Researcher: The target is a ParB-like nuclease family protein, with sequence: MSQARVPFPLLAVVPAELRGIILDFHWDTELLHGLELPVSRVDVAELEWHLELPFWAHAERPFQVSPLQVTARPEVYPEQYARTMAADLRYPLDAVRRPDGRVTILDGVHRLLRAWMSRQAVVRVRVLEWDELDAIAVTR

The starting design is an 86-residue minibinder: SEELFRKTRELLKLARESLKEFKAIPYSSENFFEKKRIASKYMNRLVNKLMDLKEEAKRQGGSSPEESKLFNDVLEVIRKLYIRIN

Predicted complex (target, then binder):
């Protein structure tokens, strides 16, 4: 049976720098967490470029502030800073390998920032292959 | 139709109740992963129901301005859930 993916509900407000990074369809965090994916050790340096992107909400608006901005001005972004300090690195990040070979984070940007701030050289990451995305996609 | 309008109003009520329930959960470092899971669950249910109603509206020749406003109100609740965890 042919199933169509549901568009990401906030797609209209995703800024240009996040297009092609945030998936353009709605996916289910519980399905992602329920997958049995191998854990890899990935250099933080290879993921560090995520920290420059405006993933995080501020002032009740999504996609406003990058992780690096939060570390530079924690008093301006107290909620995102608090979420970062509470990040639990016992849990591997979840990411997807894109057709162009990049690994883009699906879940764990606060954990990545926490690891970066703690000067860790590697993080633990579960990588979903691009052709496995139907396992987490919300379809109709 | 009158039934589509009623269903959409019921969905908006469900959406607002879901957001209220989510906001009542204490915020702490110990439960942030659980809060993300709950927000995702509420968002999935709301997105699925909203898409069902939008598809029904399309089959009926489109939505009225009143129905479209209700759809947007539901989407606003989904946005509010998203920003609480991102």
């Amino acid at each position: 049976m042919s199933q169509a993916r549901v568009p990401f509900p906030l797609l209209a407000v995703v800024p240009a720098e996040l297009r092609g990074i945030i998936l353009d369809f709605h996916w289910d965090t519980e399905l992602l967490h329920g997958l049995e994916l191998p854990v890899s050790r990935v250099d933080v340096a290879e993921l560090e470029w995520h920290l420059e992107l405006p993933f995080w909400a501020h002032a009740e608006r999504p996609f406003q502030v990058s992780p690096l901005q939060v570390t530079a001005r924690p008093e301006v972004y107290p909620e995102q800073y608090a979420r970062t300090m509470a990040a639990d690195l016992r849990y591997p990040l979840d990411a997807v390998r894109r057709p162009d070979g990049r690994v883009t984070i699906l879940d764990g940007v606060h954990r990545l920032l926490r690891a970066w701030m703690s000067r860790q050289a590697v993080v633990r990451v579960r990588v979903l292959e691009w052709d496995e995305l139907d396992a987490i996609a919300v379809t109709r | 139709s009158e039934e589509l309008f009623r269903k959409t109003r019921e969905l908006l009520k469900l959406a607002r109740e879901s957001l209220k329930e989510f906001k009542a959960i204490p915020y702490s470092s110990e439960n942030f992963f659980e809060k993300k899971r709950i927000a995702s669950k509420y968002m999935n249910r709301l997105v699925n129901k909203l898409m069902d109603l939008k598809e029904e509206a399309k089959r009926q020749g489109g939505s009225s301005p009143e129905e479209s406003k209700l759809f947007n109100d539901v989407l606003e609740v989904i946005r509010k859930l998203y920003i609480r965890i991102n």

How does it sit?

Modeller: Its second helix runs along the target's His26, Asp28 and Glu30 to Arg140. Its third meets the target's Phe8 to Leu10 and the loop from Ala57 to Phe63. All structures and binding changes here are computed, not measured. Each round makes replacements in the best binder so far, the template.

Researcher: Is the variant with phenylalanine 33 to tyrosine and isoleucine 85 to aspartate worse at binding than the start?

Modeller: Yes, it is predicted to be worse. Tyr33 trades the target's Tyr91 for a hydrogen bond to its His33, while Asp85 adds charge without a partner. Packing also falls away at binder Asn44, Ile78 and Tyr82.

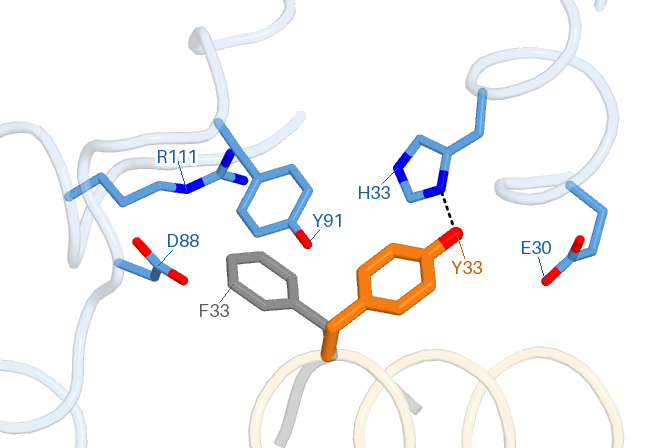
Phenylalanine 33 to tyrosine, with the old side chain gray, the new orange, and target residues including His33 and Tyr91 blue. Here and below, any dashes link polar atoms that lie close in one sampled model; the discussion ignores those that don't recur across predictions.

Researcher: Give a verdict on leucine 75 to arginine, isoleucine 83 to arginine and asparagine 86 to histidine: tighter, looser or the same?

Modeller: Far looser, by prediction. The binder's new Arg83 pairs with target Glu60 and Glu79 but leaves Pro62, and its Arg75 only grazes target Pro9. His86 loses the backbone bond to target Ala57. Salt bridges may be poor compensation for nonpolar packing here.

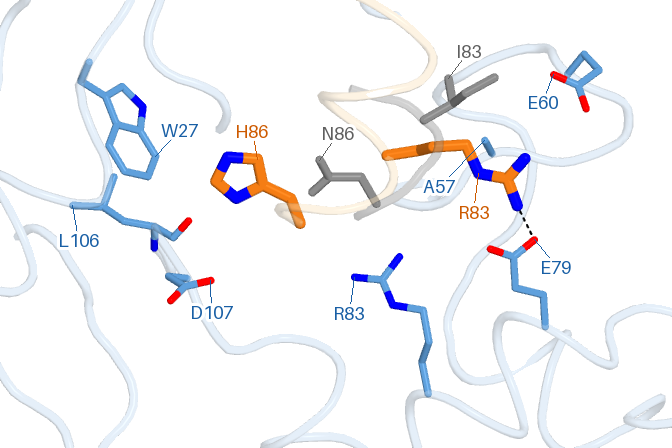
Asparagine 86 to histidine and isoleucine 83 to arginine, with target Trp27, Glu60 and Glu79.

Researcher: Might glutamate 55 to aspartate with asparagine 86 to glutamine make a weaker binder?

Modeller: Not weaker, just about equivalent in the model. Asp55 keeps the salt bridge to target Arg140, and Gln86 reaches target Pro62 and Phe63 without evident benefit. The start remains the template.

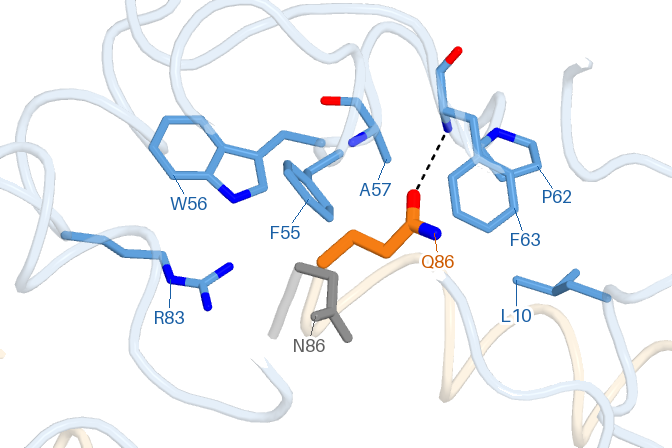
Asparagine 86 to glutamine, with target Ala57, Pro62 and Phe63.

Researcher: Is binding worse with serine 29 to proline and asparagine 48 to lysine?

Modeller: No, it is predicted to be better, and this becomes the template. Pro29 shifts from target Ala86 to Ala82, and nearby binder Tyr27 engages target Glu79 and Arg83. The longer Lys48 rests against target Val138. Either replacement could be responsible.

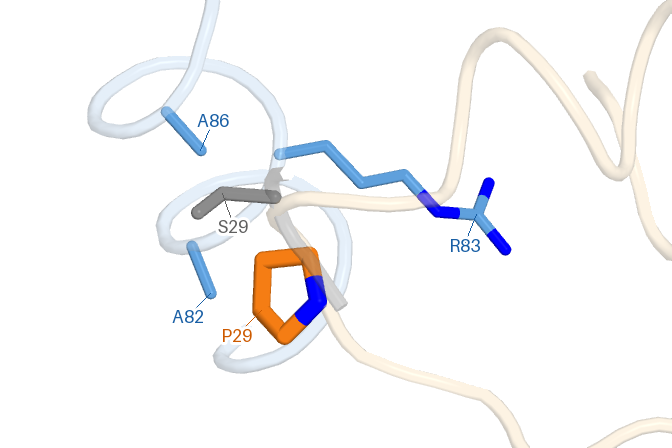
Serine 29 to proline, with target Ala82, Arg83 and Ala86.

Researcher: Your verdict on tyrosine 27 to phenylalanine, phenylalanine 33 to tyrosine and asparagine 44 to serine?

Modeller: About the same predicted binding, so the template stays. Phe27 loses hydrogen bonds to target Glu79 and Arg83, while Tyr33 gains one to target His33, perhaps compensating. Ser44, small but polar, still bonds to target His26 and Asp28.

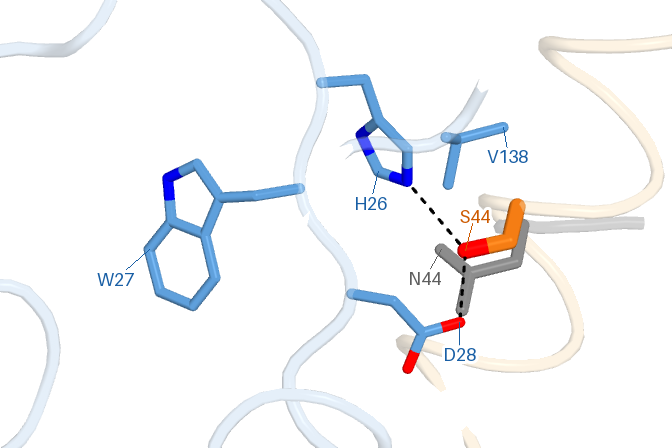
Asparagine 44 to serine, with target His26 and Asp28.

Researcher: I wonder whether lysine 41 to arginine and methionine 51 to glutamate weaken binding.

Modeller: They strengthen it in the model, and both carry forward. Arg41 forms a salt bridge with target Glu30, which lysine scarcely reached. Glu51 keeps methionine's packing against target Val6 and Arg140, adding Pro7 and a salt bridge to that arginine. Matching charges plausibly helps at either site.

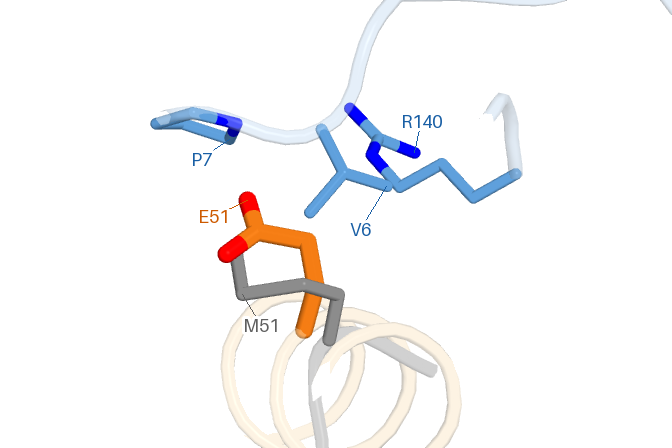
Methionine 51 to glutamate, with target Val6, Pro7 and Arg140.

Researcher: Is valine 47 to isoleucine with arginine 84 to lysine worse than the template?

Modeller: No, it is computed as roughly equivalent, and neither is kept. Ile47 still covers target Pro9 and His26, though not Val6. Lys84 retains a bond to target Arg83 through its backbone, which needs no particular side chain.

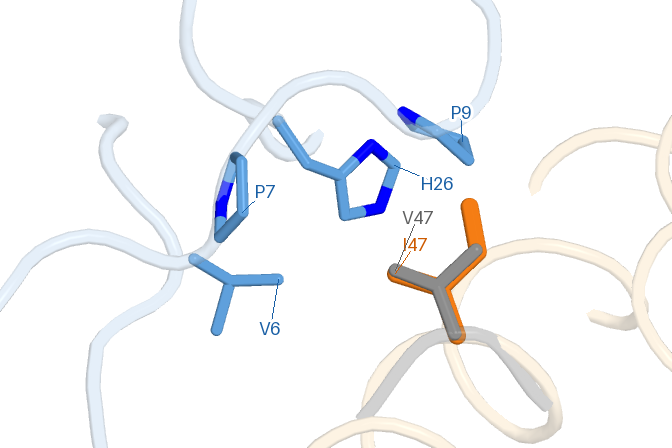
Valine 47 to isoleucine, with target Val6, Pro9 and His26.

Researcher: Tighter, looser or the same for proline 29 to serine, lysine 48 to leucine and lysine 49 to tyrosine?

Modeller: Tighter, by prediction, making this the template. Leu48 exchanges a hydrogen bond to the target's Thr139 backbone for packing against its Val138 and Arg140, and removes a positive charge near that arginine. Neither Ser29 nor Tyr49 touches the target steadily, so leucine is the likeliest contributor, though it is not tested alone.

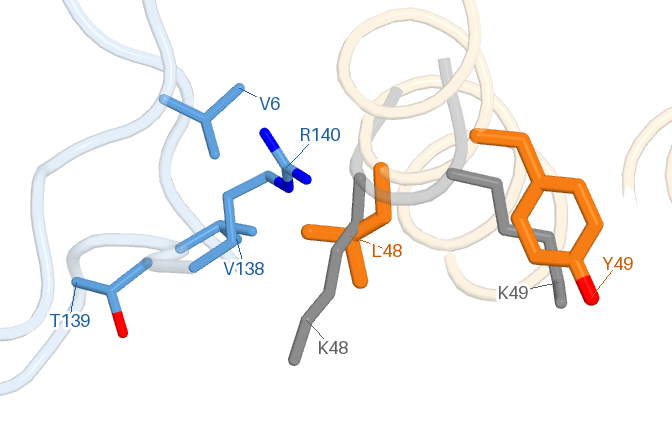
Lysine 48 to leucine and lysine 49 to tyrosine, with target Val138 and Arg140.

Researcher: Would arginine 37 to lysine and tyrosine 82 to leucine make a weaker binder?

Modeller: Yes, weaker in the model. Lys37 touches target Glu30 but loses the salt bridge despite keeping its charge. The smaller Leu82 gains target Pro9 but gives up Phe63. Either loss could matter.

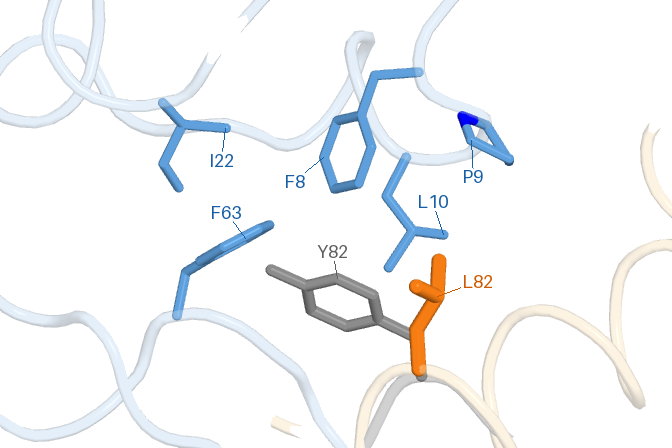
Tyrosine 82 to leucine, with target Phe8, Leu10 and Phe63.

Researcher: Is binding worse with lysine 23 to histidine, tyrosine 27 to tryptophan and arginine 37 to asparagine?

Modeller: Yes, it is predicted to be worse. Bulky Trp27 loses tyrosine's hold on target Glu79, Ala82 and Arg83. Neutral Asn37 bonds to target His33 but cannot form the Glu30 salt bridge. Binder position 23 has little contact either way.

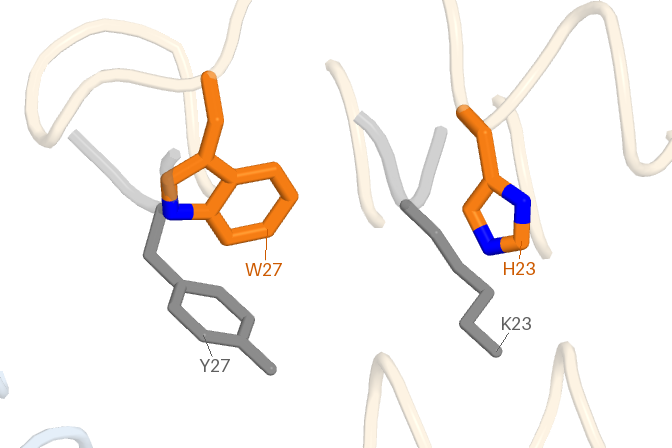
Tyrosine 27 to tryptophan and lysine 23 to histidine, with the old binder overlaid on the new pose and no target residue close enough to draw.

Researcher: Your verdict on arginine 37 to methionine, isoleucine 83 to tyrosine and isoleucine 85 to arginine?

Modeller: Looser, as modelled. Tyr83 keeps the loop packing and bonds to the target's Glu60 backbone, and Arg85 bonds to target Thr29. Met37, however, loses the salt bridge to target Glu30, which may outweigh those gains.

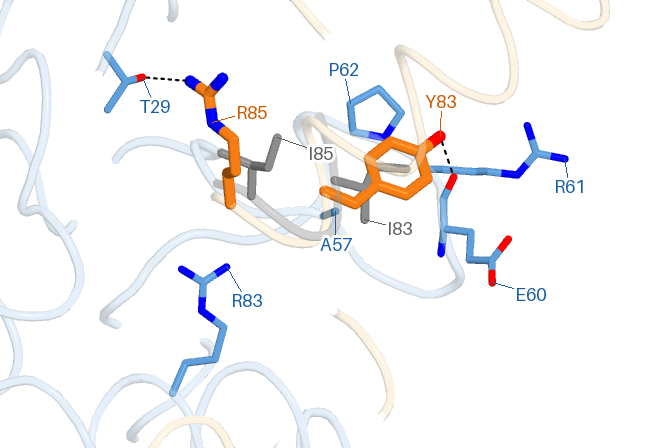
Isoleucine 83 to tyrosine and isoleucine 85 to arginine, with target Thr29, Glu60 and Pro62.

Researcher: Might valine 47 to methionine and isoleucine 83 to leucine weaken binding?

Modeller: Yes, weaker binding is expected. Met47 keeps valine's partners, but Leu83 loses target Ala57 and Arg61, retaining Glu60 and Pro62. Isoleucine's branching may fit this loop better than the equally nonpolar leucine's.

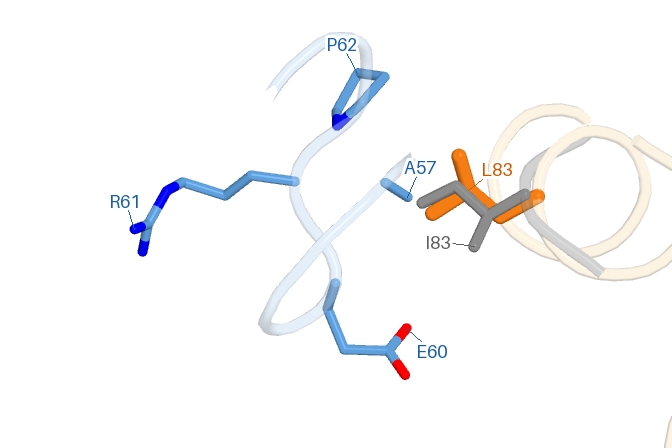
Isoleucine 83 to leucine, with target Ala57, Glu60, Arg61 and Pro62.

Researcher: Is tyrosine 27 to arginine with glutamate 51 to aspartate worse than the template?

Modeller: No, it is predicted to be about equivalent, and the template stands. Arg27 lies against target Arg83 despite their like charges, losing Glu79 and Ala82. Asp51 forms a salt bridge with target Arg140, possibly offsetting that.

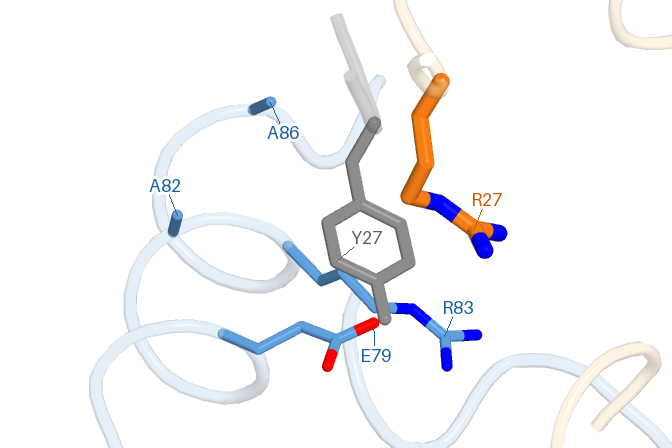
Tyrosine 27 to arginine, with target Glu79, Ala82 and Arg83.

Researcher: Tighter, looser or the same for lysine 36 to arginine, arginine 79 to methionine and isoleucine 85 to valine?

Modeller: Much the same in the model, so none carries forward. Arg36 gains a salt bridge to target Asp107. Met79 loses a bond to the target's Glu60 backbone but still covers its Leu10 and Pro62. Val85 keeps the backbone bond to target Arg83.

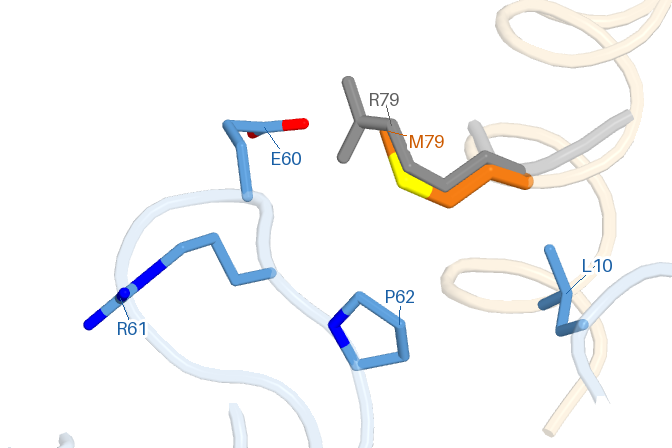
Arginine 79 to methionine, with target Leu10, Glu60 and Pro62.

Researcher: I wonder whether leucine 48 to tryptophan, arginine 84 to methionine and isoleucine 85 to glutamate make a weaker binder.

Modeller: Yes, weaker by prediction. Trp48 bonds to the target's Thr139 backbone but leaves its Val138. Target Glu79 loses both its salt bridge with binder position 84 and its contact with binder Tyr27, while Glu85 keeps the existing backbone bond. The cost may be shared.

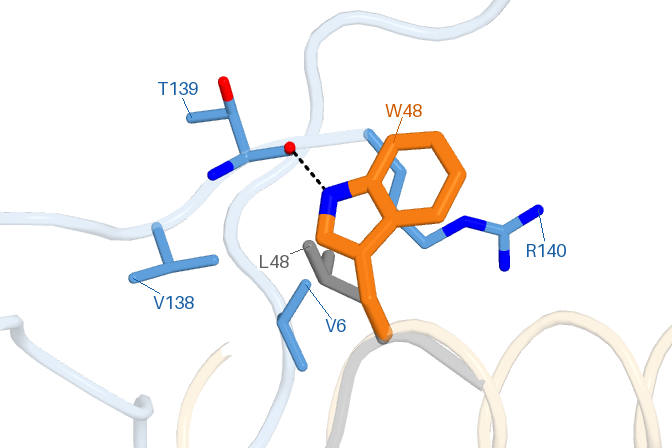
Leucine 48 to tryptophan, with target Val138, Thr139 and Arg140.

Researcher: Is binding worse with tyrosine 27 to phenylalanine and lysine 54 to leucine?

Modeller: No, it is computed as about equivalent, leaving the template unchanged. Phe27 preserves the ring packing on target Glu79, Ala82 and Arg83, suggesting that the hydroxyl is dispensable. Leu54 loses only a glancing touch on target Pro7.

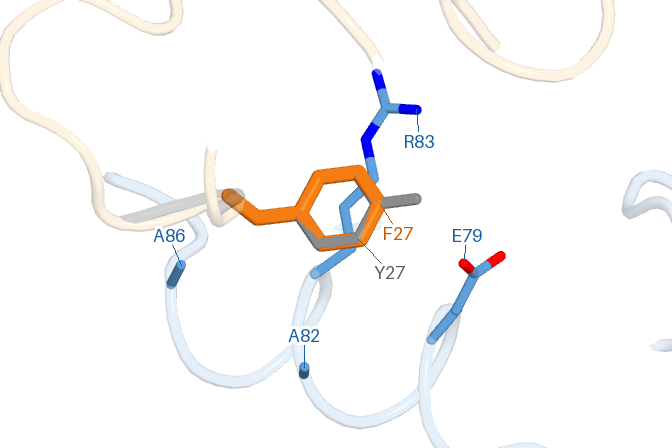
Tyrosine 27 to phenylalanine, with target Glu79, Ala82 and Arg83.

Researcher: Your verdict on tyrosine 27 to leucine, aspartate 52 to asparagine and lysine 54 to leucine?

Modeller: Looser, by prediction. Leu27 loses the ring's contacts, and neutral Asn52 gives up the salt bridge to target Arg140. Leu54 appears tolerated in the previous round, so the other two are likelier causes.

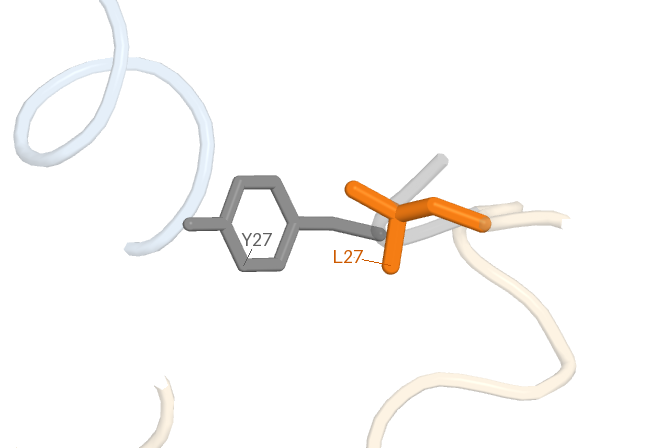
Tyrosine 27 to leucine, with the old binder overlaid on the new pose and no target residue close enough to draw.

Researcher: Which design comes out best?

Modeller: The template from round eight, predicted to bind far better than the start, with a confidently modelled interface. It carries Arg41, Leu48, Tyr49 and Glu51, with serine restored at 29: SEELFRKTRELLKLARESLKEFKAIPYSSENFFEKKRIASRYMNRLVLYLEDLKEEAKRQGGSSPEESKLFNDVLEVIRKLYIRIN

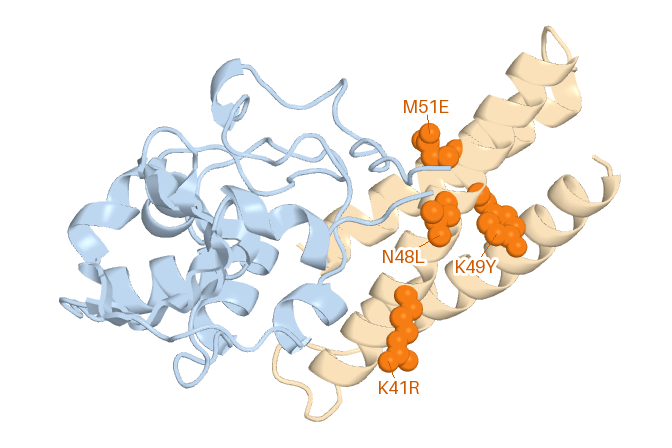
The final complex, with the target pale blue, the binder pale orange and side chains differing from the start as orange spheres.

Researcher: What does this target want from a binder?

Modeller: The predictions favor arginines at binder positions 37 and 41 facing target Glu30, and acidic residues at 51 and 52 facing target Arg140. They favor well-fitted packing too: Leu48 on target Val138, Tyr82 against target Phe8 and Phe63, and Ile83 on the target loop around Pro62. In the binder, tyrosine or phenylalanine suits 27, where arginine is also tolerated; a small hydrogen-bonding residue suits 44, and valine or isoleucine suits 47.

They disfavor replacing binder Arg37 or Ile83, putting tryptophan or leucine at 27, tryptophan at 48 or a charge at 85, and sacrificing third-helix packing for salt bridges. Since replacements always come in groups, each single-position preference remains an inference.